# Shaping a nanobody against a SpoVG family protein

The target is a SpoVG family protein from unclassified Candidatus Peregrinibacteria. The site combines its N-terminal strand with one face of a helix that carries both acidic and basic side chains.

Target sequence: MTDFQISDVRIIPVHPNGGLVAFASCIINRKLYLSSIAIHKKLDGSGLRLTYPTKKGSGKDFTIFHPLEPSLSKTMEEAVFAEYQRLYD

Starting nanobody: QVQLVESGGGLVQAGGSLRLSCAASGFTVSGQSAYWYRQAPGKEREWVAAIKGRSGRTRYADSVKGRFTISRDNAKNTVYLQMNSLKPEDTAVYYCNVLVYEGRGTVNSYWGQGTQVTVSA

Co-folded model of the target and the binder:
């Protein structure tokens, strides 16, 4: 089975805006650096969620990157949220 | 030496029940988030259920809500998936996944080898 490792998570808090509370960066499998991952507080107070950076195209926003497998998405969430909560909760 | 071993799969008639087990060694499941995924032939692996970290809060894919229950027995170092009211569409290999927090922004993802569940009409 393929293992994912997320490491070197760094959190940069921002002035809250529409639920946005911070940006994160991390390294996947010690080989791929990703940054500009947005951390949002859910409006109902139920927790955190991530969004991935986008750019504008012909009338639509397109992600610059995003995880394709749900397992990678959840691994990234766990790593980022655990570090955010360790630092700011 | 981290290892996850799934068991409890098999052949069952529609409407029946099975309980899957995921026994962990080399780390403790207490406080770790755990997940069940499944993969049917010719399809991509899909998430089924989660039990979150210390809180133990559970979440389910819409397709299994009300029928499946994930749980964790910290004394036995085991994660379970109770599957009730099984349908032929639930036929798949089921995989256990545990995310182990190593501290300071590091998480490792571990997977078992899978256990086959086959639901006959």
């Amino acid at each position: 089975m393929t293992d994912f490792q997320i490491s070197d998570v760094r959190i940069i808090p921002v002035h809250p805006n529409g639920g946005l509370v911070a940006f994160a960066s991390c390294i996947i499998n010690r080989k791929l650096y990703l940054s500009s991952i947005a951390i949002h507080k859910k409006l109902d107070g139920s927790g955190l969620r991530l969004t991935y950076p986008t750019k504008k195209g012909s009338g639509k926003d397109f992600t610059i990157f995003h995880p394709l497998e749900p397992s990678l998405s959840k691994t990234m969430e766990e790593a980022v949220f655990a570090e955010y909560q360790r630092l700011y909760d | 030496q981290v290892q996850l071993v799934e068991s409890g799969g098999g052949l069952v008639q529609a409407g029946g029940s099975l309980r899957l087990s995921c026994a962990a060694s080399g780390f403790t499941v207490s406080g770790q988030s755990a997940y069940w995924y499944r993969q049917a032939p010719g399809k991509e692996r899909e998430w089924v259920a989660a039990i979150k970290g210390r809180s133990g809060r559970t979440r389910y894919a819409d397709s299994v809500k009300g029928r499946f229950t994930i749980s964790r027995d910290n004394a036995k170092n085991t994660v379970y998936l109770q599957m009730n009211s099984l349908k032929p569409e639930d036929t798949a290999v089921y995989y256990c996944n545990v995310l182990v927090y190593e501290g300071r922004g590091t998480v490792n993802s571990y997977w078992g080898q899978g256990t086959q569940v086959t639901v006959s009409a």

Residues are numbered sequentially along each chain, not by an antibody scheme. Nothing here is measured: every structure and outcome is a computed prediction. Each candidate makes substitutions in the best design so far and is compared with it.

## The helix face and the CDR3 tip

The nanobody's Ser33, in CDR1, hydrogen-bonds to the target's Glu78. Is the S33L candidate predicted to bind more or less tightly?

Result: Less tightly, and the model cannot place it reliably. Leucine has no hydroxyl to offer the carboxylate, and its bulk may crowd the spot.

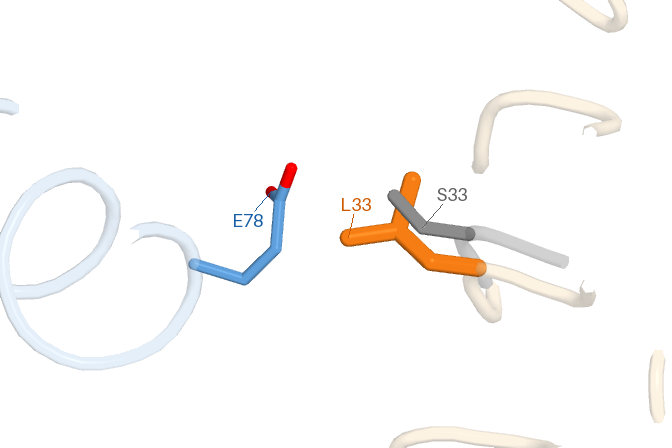
S33L beside the target's Glu78, with the old side chain gray, the new one orange and target residues blue. These views use one predicted model apiece and draw its polar contacts as dashes; the discussion ignores those that don't recur across predictions.

Lys52, in CDR2, forms a salt bridge with the same glutamate. Would you expect K52Y to loosen the binder's hold?

Result: Yes, the predicted hold loosens, and the pose becomes uncertain. Giving up the charge pair is the likely cost.

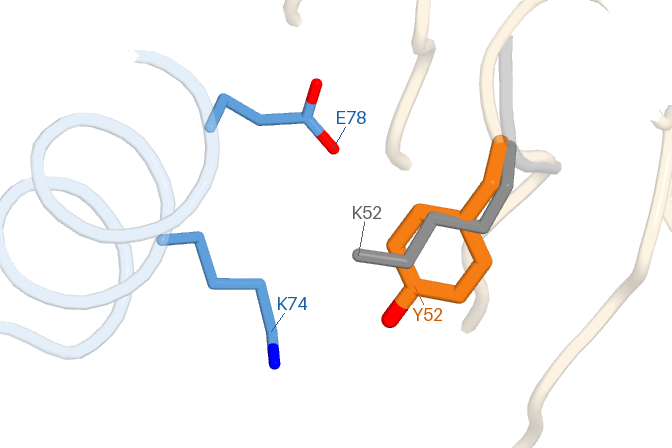
K52Y, laid onto the earlier design's pose, with the target's Lys74 and Glu78.

S33D replaces the serine bonded to Glu78, while R104Y removes a CDR3 arginine close to the target's like-charged Arg86. Is this candidate a stronger or weaker binder in the model?

Result: Weaker, with no dependable pose. Aspartate could repel Glu78, but the effects of the two substitutions cannot be separated.

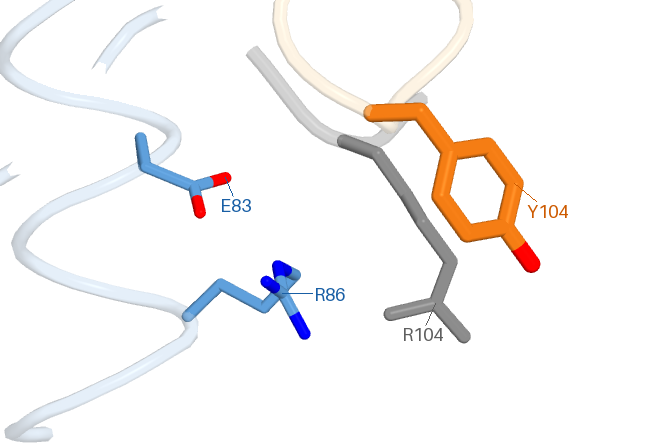
R104Y, laid onto the earlier design's pose, with the target's Glu83 and Arg86.

The binder's Tyr35 rests against the target's Lys74 and hydrogen-bonds to Glu78, while the backbone of Gly105 bonds to the target's Glu83. How do Y35W and G105F together change predicted affinity?

Result: They lower it, and the docking is unresolved. Both add bulk, so either may overfill its space.

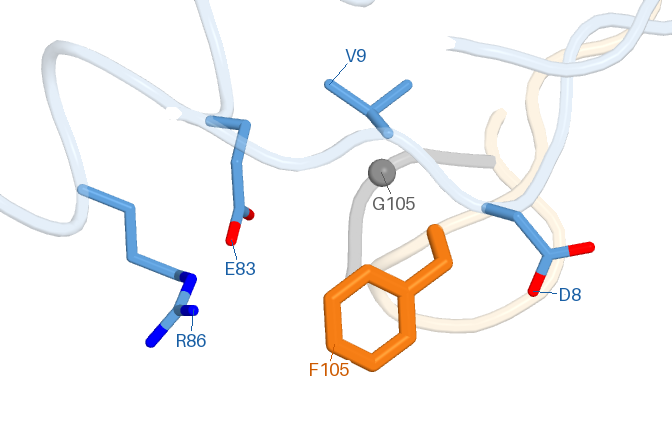
G105F with the target's Asp8, Val9, Glu83 and Arg86.

The binder's Arg104 still sits near the target's Arg86. Should binding be better or worse after R104P alone?

Result: Better, by prediction, and this becomes the best design so far. Pro104 lies against Arg86. The substitution probably relieves charge repulsion, and proline's ring may also steady the loop.

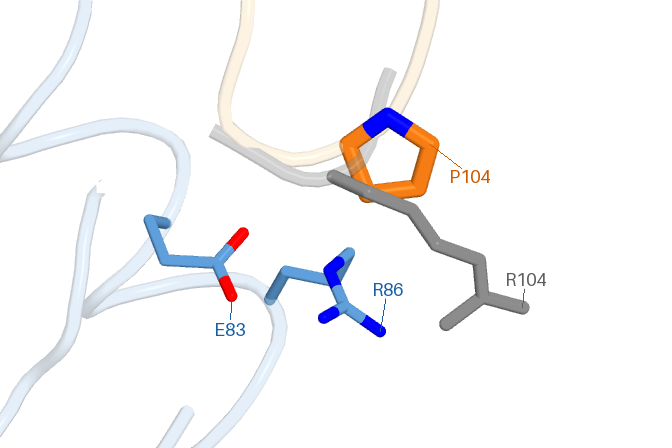
R104P with the target's Glu83 and Arg86.

In the design carrying Pro104, Tyr35 leans on the target's Lys74. Does the model have Y35T binding more or less tightly?

Result: Less tightly, without a settled pose. Threonine keeps a hydroxyl but is probably too short to replace the ring's contact with the lysine.

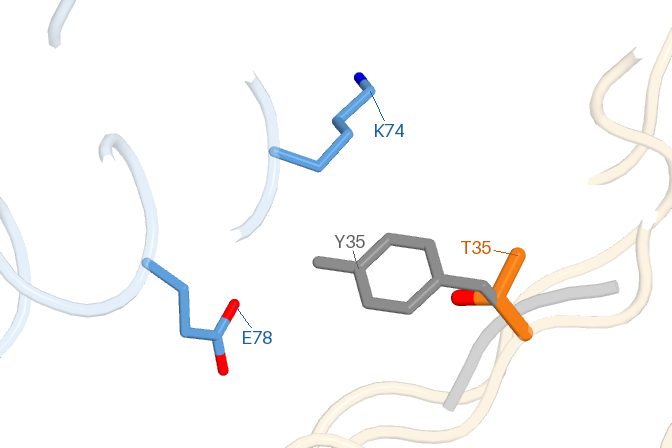
Y35T with the target's Lys74 and Glu78.

## CDR3 between strand and helix

The binder's Ser109 pairs backbone to backbone with the target's Asp3 and Phe4, and nestles against Phe4. Would you expect S109Y to loosen the hold?

Result: Yes, the predicted hold is far looser, and no reliable complex emerges. With the backbones this close, there may be no room for an aromatic ring.

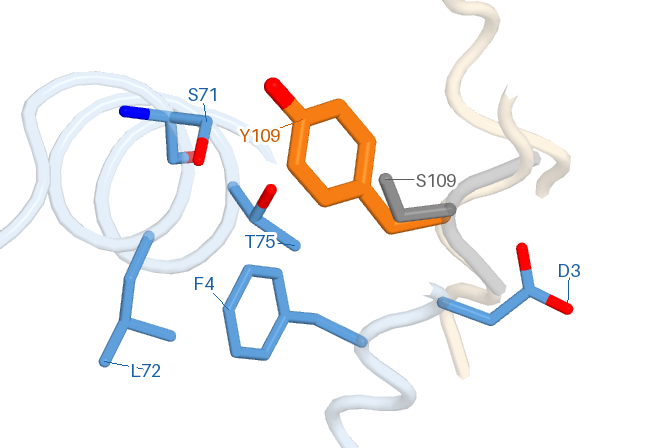
S109Y with the target's Asp3, Phe4, Ser71, Leu72 and Thr75.

The binder's Tyr35 touches Lys74, and its Leu99 lies against the target's Thr75 and Glu78. Is a candidate with Y35F and L99F predicted to be stronger or weaker?

Result: Weaker, and its placement is uncertain. The missing hydroxyl at 35 or the larger side chain at 99 could be responsible.

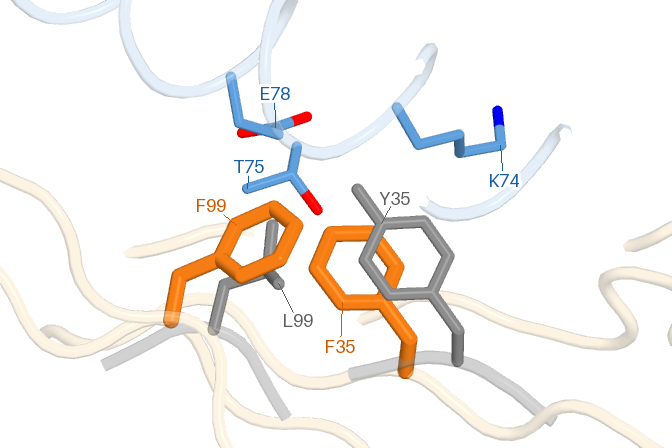
L99F and Y35F with the target's Lys74, Thr75 and Glu78.

The binder's Pro104 contacts Arg86, while its Asn108 touches and hydrogen-bonds to the target's Gln5. What do P104I and N108I do to computed affinity?

Result: They lower it, leaving the binding mode unclear. The pair gives up both proline's rigidity and asparagine's amide, so neither can be singled out.

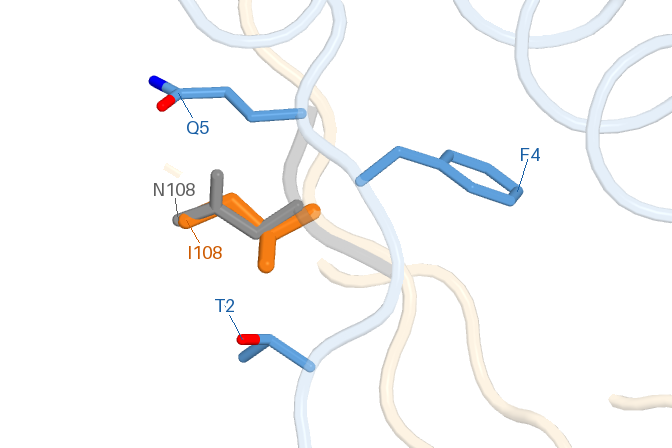
N108I with the target's Thr2, Phe4 and Gln5.

The binder's Val107 pairs with the backbone of the target's Ile6, and its side chain meets Ala79 on the helix. Should binding be better or worse with V107Y plus N108I, which again removes the amide bonded to Gln5?

Result: Far better in the prediction, and both substitutions are carried forward with Pro104. Tyr107 keeps the Ile6 pairing, stretches across Ala79, Ala82 and Glu83, and hydrogen-bonds to both the backbone and side chain of Glu83. Ile108 only grazes Phe4 and Gln5.

The pose also shifts. The binder's Val2 reaches the target's Met1, and its Tyr37 trades packing against Ser71 for contact with Lys74 and a hydrogen bond to Glu78. Ser33 loses its bond to Glu78, and the binder's Trp47 leaves Lys74. The small alanines plausibly leave room for a ring, though this candidate cannot divide the credit between its substitutions.

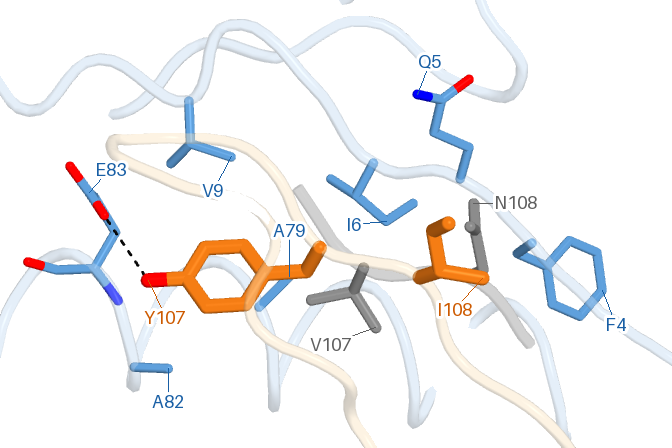
V107Y and N108I with the target's Phe4, Gln5, Ile6, Val9, Ala79, Ala82 and Glu83.

## Along the length of CDR3

Asn97, at the base of CDR3, just brushes the target's Glu78. Is the N97S candidate predicted to bind more or less tightly?

Result: About equally tightly, so Asn97 stays. Serine gains a hydrogen bond to Glu78, but the bond may merely replace one the glutamate makes with water.

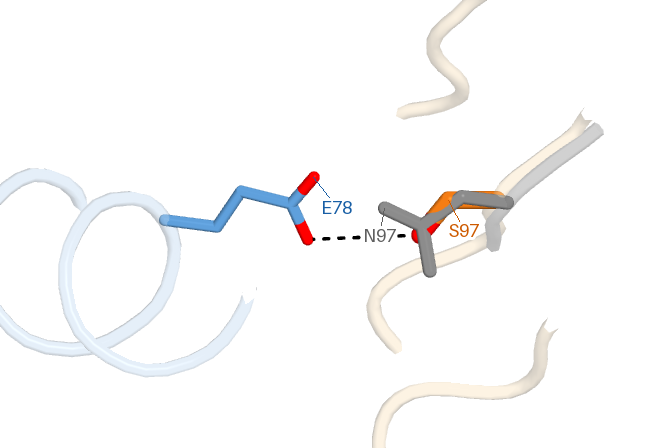
N97S beside the target's Glu78.

The binder's Gly105 now pairs with the backbone of the target's Asp8 and Val9, as well as bonding to Glu83. Would you expect G105H to loosen the hold?

Result: Yes, the modelled hold loosens. His105 keeps the backbone pairing, presses against Asp8 and Val9, and hydrogen-bonds to the Val9 backbone and to Glu83. However, the binder's Pro104 comes away from Arg86. Accommodating a side chain may distort the loop enough to outweigh the added contacts.

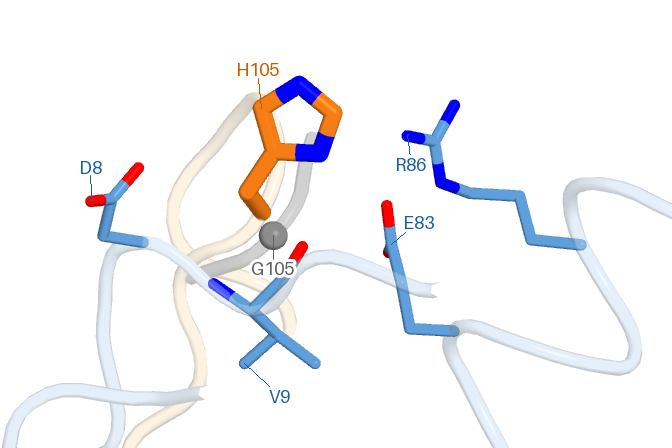
G105H with the target's Asp8, Val9, Glu83 and Arg86.

The binder's Tyr110 covers Met1 and Asp3 at the target's N-terminus. Is Y110G a stronger or weaker binder in the model?

Result: Much weaker. Glycine only skims Thr2 and Asp3. Elsewhere, the binder's Val2 leaves Met1, its Trp111 stops packing against Thr2, and its Arg45 loses a hydrogen bond to Ser71. The ring seems to support this whole end of the interface, and glycine may also make the strand too flexible.

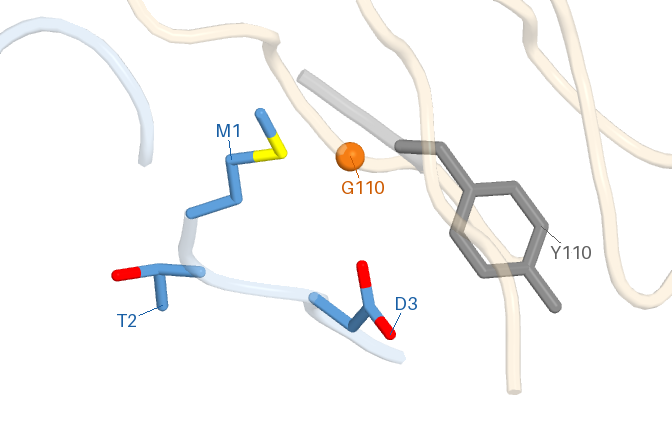
Y110G with the target's Met1, Thr2 and Asp3.

The binder's Tyr35 now rests on Glu78, while Tyr107 links the target's Ile6 to Ala79, Ala82 and Glu83. How do Y35W and Y107Q change predicted affinity?

Result: They lower it sharply, and the model finds no trustworthy pose. Glutamine can hydrogen-bond but lacks tyrosine's broad face. Tryptophan at 35 may contribute too.

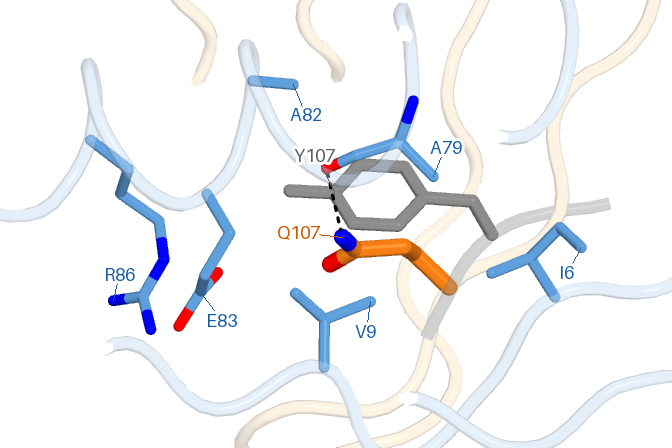
Y107Q with the target's Ile6, Val9, Ala79, Ala82, Glu83 and Arg86.

The binder's Gly105 bonds to Asp8, Val9 and Glu83, and Tyr107 spans strand and helix. Should binding be better or worse after G105V and Y107K?

Result: Far worse, by prediction, with the docking left in doubt. Lysine could in principle pair with Glu83, but it cannot cover the alanines as a ring does, and branched valine may strain the loop. Either could explain the drop.

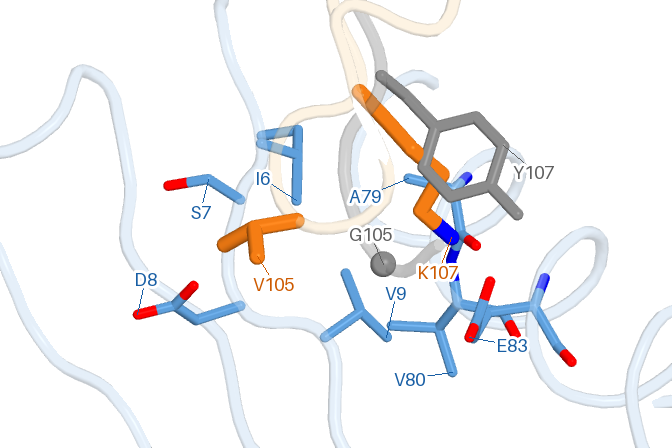
Y107K and G105V, laid onto the earlier design's pose, with the target's Ile6, Ser7, Asp8, Val9, Ala79, Val80 and Glu83.

Q32S changes a CDR1 glutamine with no lasting target contact, and Y107V swaps the ring lying across Ala79, Ala82 and Glu83 for the original valine. Is this candidate predicted to bind more or less tightly?

Result: Far less tightly. Ser32 makes no lasting contact either. Val107 keeps the Ile6 pairing but reaches only Ala79 on the helix. The pose slides toward its earlier arrangement: Ser33 regains Glu78, Tyr35 returns to Lys74, Tyr37 returns to Ser71, and Val2 leaves Met1.

Ile108 is still present, so Tyr107 is probably the main source of the earlier gain, although an indirect effect of Q32S cannot be excluded.

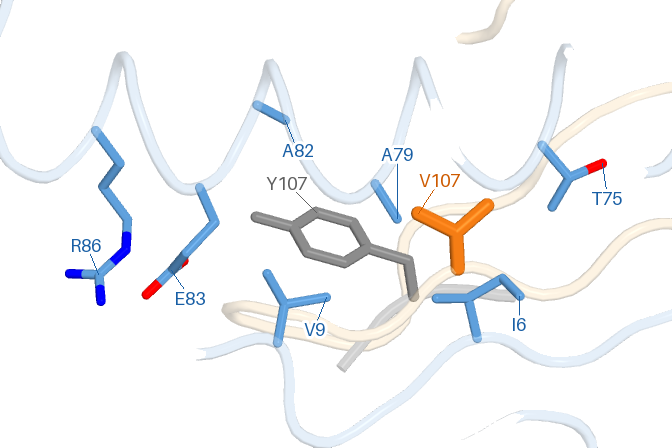
Y107V with the target's Ile6, Val9, Thr75, Ala79, Ala82, Glu83 and Arg86.

The binder's Ser109 pairs with the Phe4 backbone and now both touches and hydrogen-bonds to the target's Thr75. Would you expect S109A to loosen the hold?

Result: No, the predicted hold is about the same, and serine is kept. Alanine loses the bond to Thr75 but retains the packing and backbone pairing. Set beside S109Y, this suggests that small size matters more here than the hydroxyl.

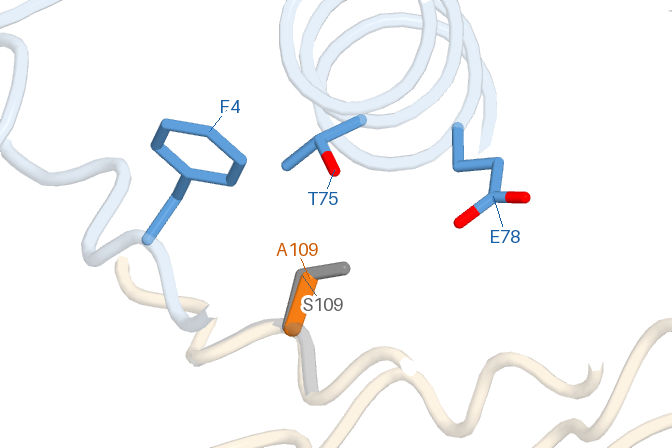
S109A with the target's Phe4, Thr75 and Glu78.

The binder's Pro104 sits against Arg86, and the Gly105 backbone bonds to Asp8, Val9 and Glu83. Is a candidate with P104A and G105P predicted to be stronger or weaker?

Result: Much weaker, with no convincing pose. Proline at 105 has no backbone NH to donate and restricts the loop's shape, while alanine at 104 gives up the ring beside Arg86. Both may contribute.

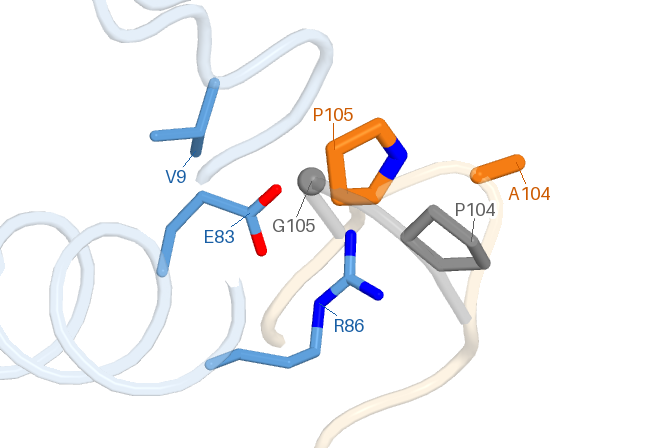
G105P and P104A with the target's Val9, Glu83 and Arg86.

## The whole interface

The best design overall carries R104P, V107Y and N108I. It is predicted to bind far better than the starting nanobody, and its interface is modelled with confidence.

Final nanobody: QVQLVESGGGLVQAGGSLRLSCAASGFTVSGQSAYWYRQAPGKEREWVAAIKGRSGRTRYADSVKGRFTISRDNAKNTVYLQMNSLKPEDTAVYYCNVLVYEGPGTYISYWGQGTQVTVSA

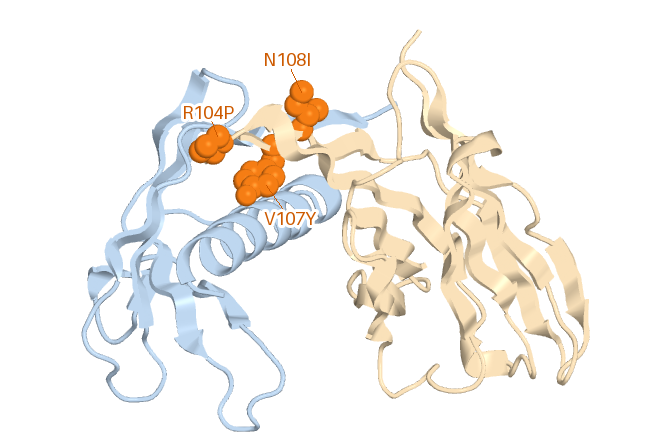
The final complex, with the target pale blue, the binder pale orange and the side chains that differ from the start as orange spheres.

The predictions favor a CDR3 that runs along the target's N-terminal strand, pairing backbones through binder residues 105, 107, 109 and 111, while its side chains reach the helix. They favor tyrosine at 107, to cover Ala79 and Ala82 and bond to Glu83, and a large side chain such as tyrosine at 110, over Met1 and Asp3. They also favor proline at 104 beside Arg86, glycine at 105, and a small residue at 109. Isoleucine at 108 is compatible, with no demonstrated benefit of its own.

On the helix face, the binder's Tyr35, Tyr37 and Leu99 gather around Glu78, with Arg45 and Trp111 near Ser71 and Lys74. Every candidate that replaces Tyr35 fares worse, though only Y35T tests that position alone. Ser33 and Lys52 appear worth keeping, at least in the starting pose.

The predictions argue against positive charge beside Arg86, bulk at 105 or 109, and stripping the rings from 107 or 110. An extra hydrogen bond is no guarantee of improvement: this target appears to reward side chains that fit the helix while leaving the strand pairing and loop shape intact.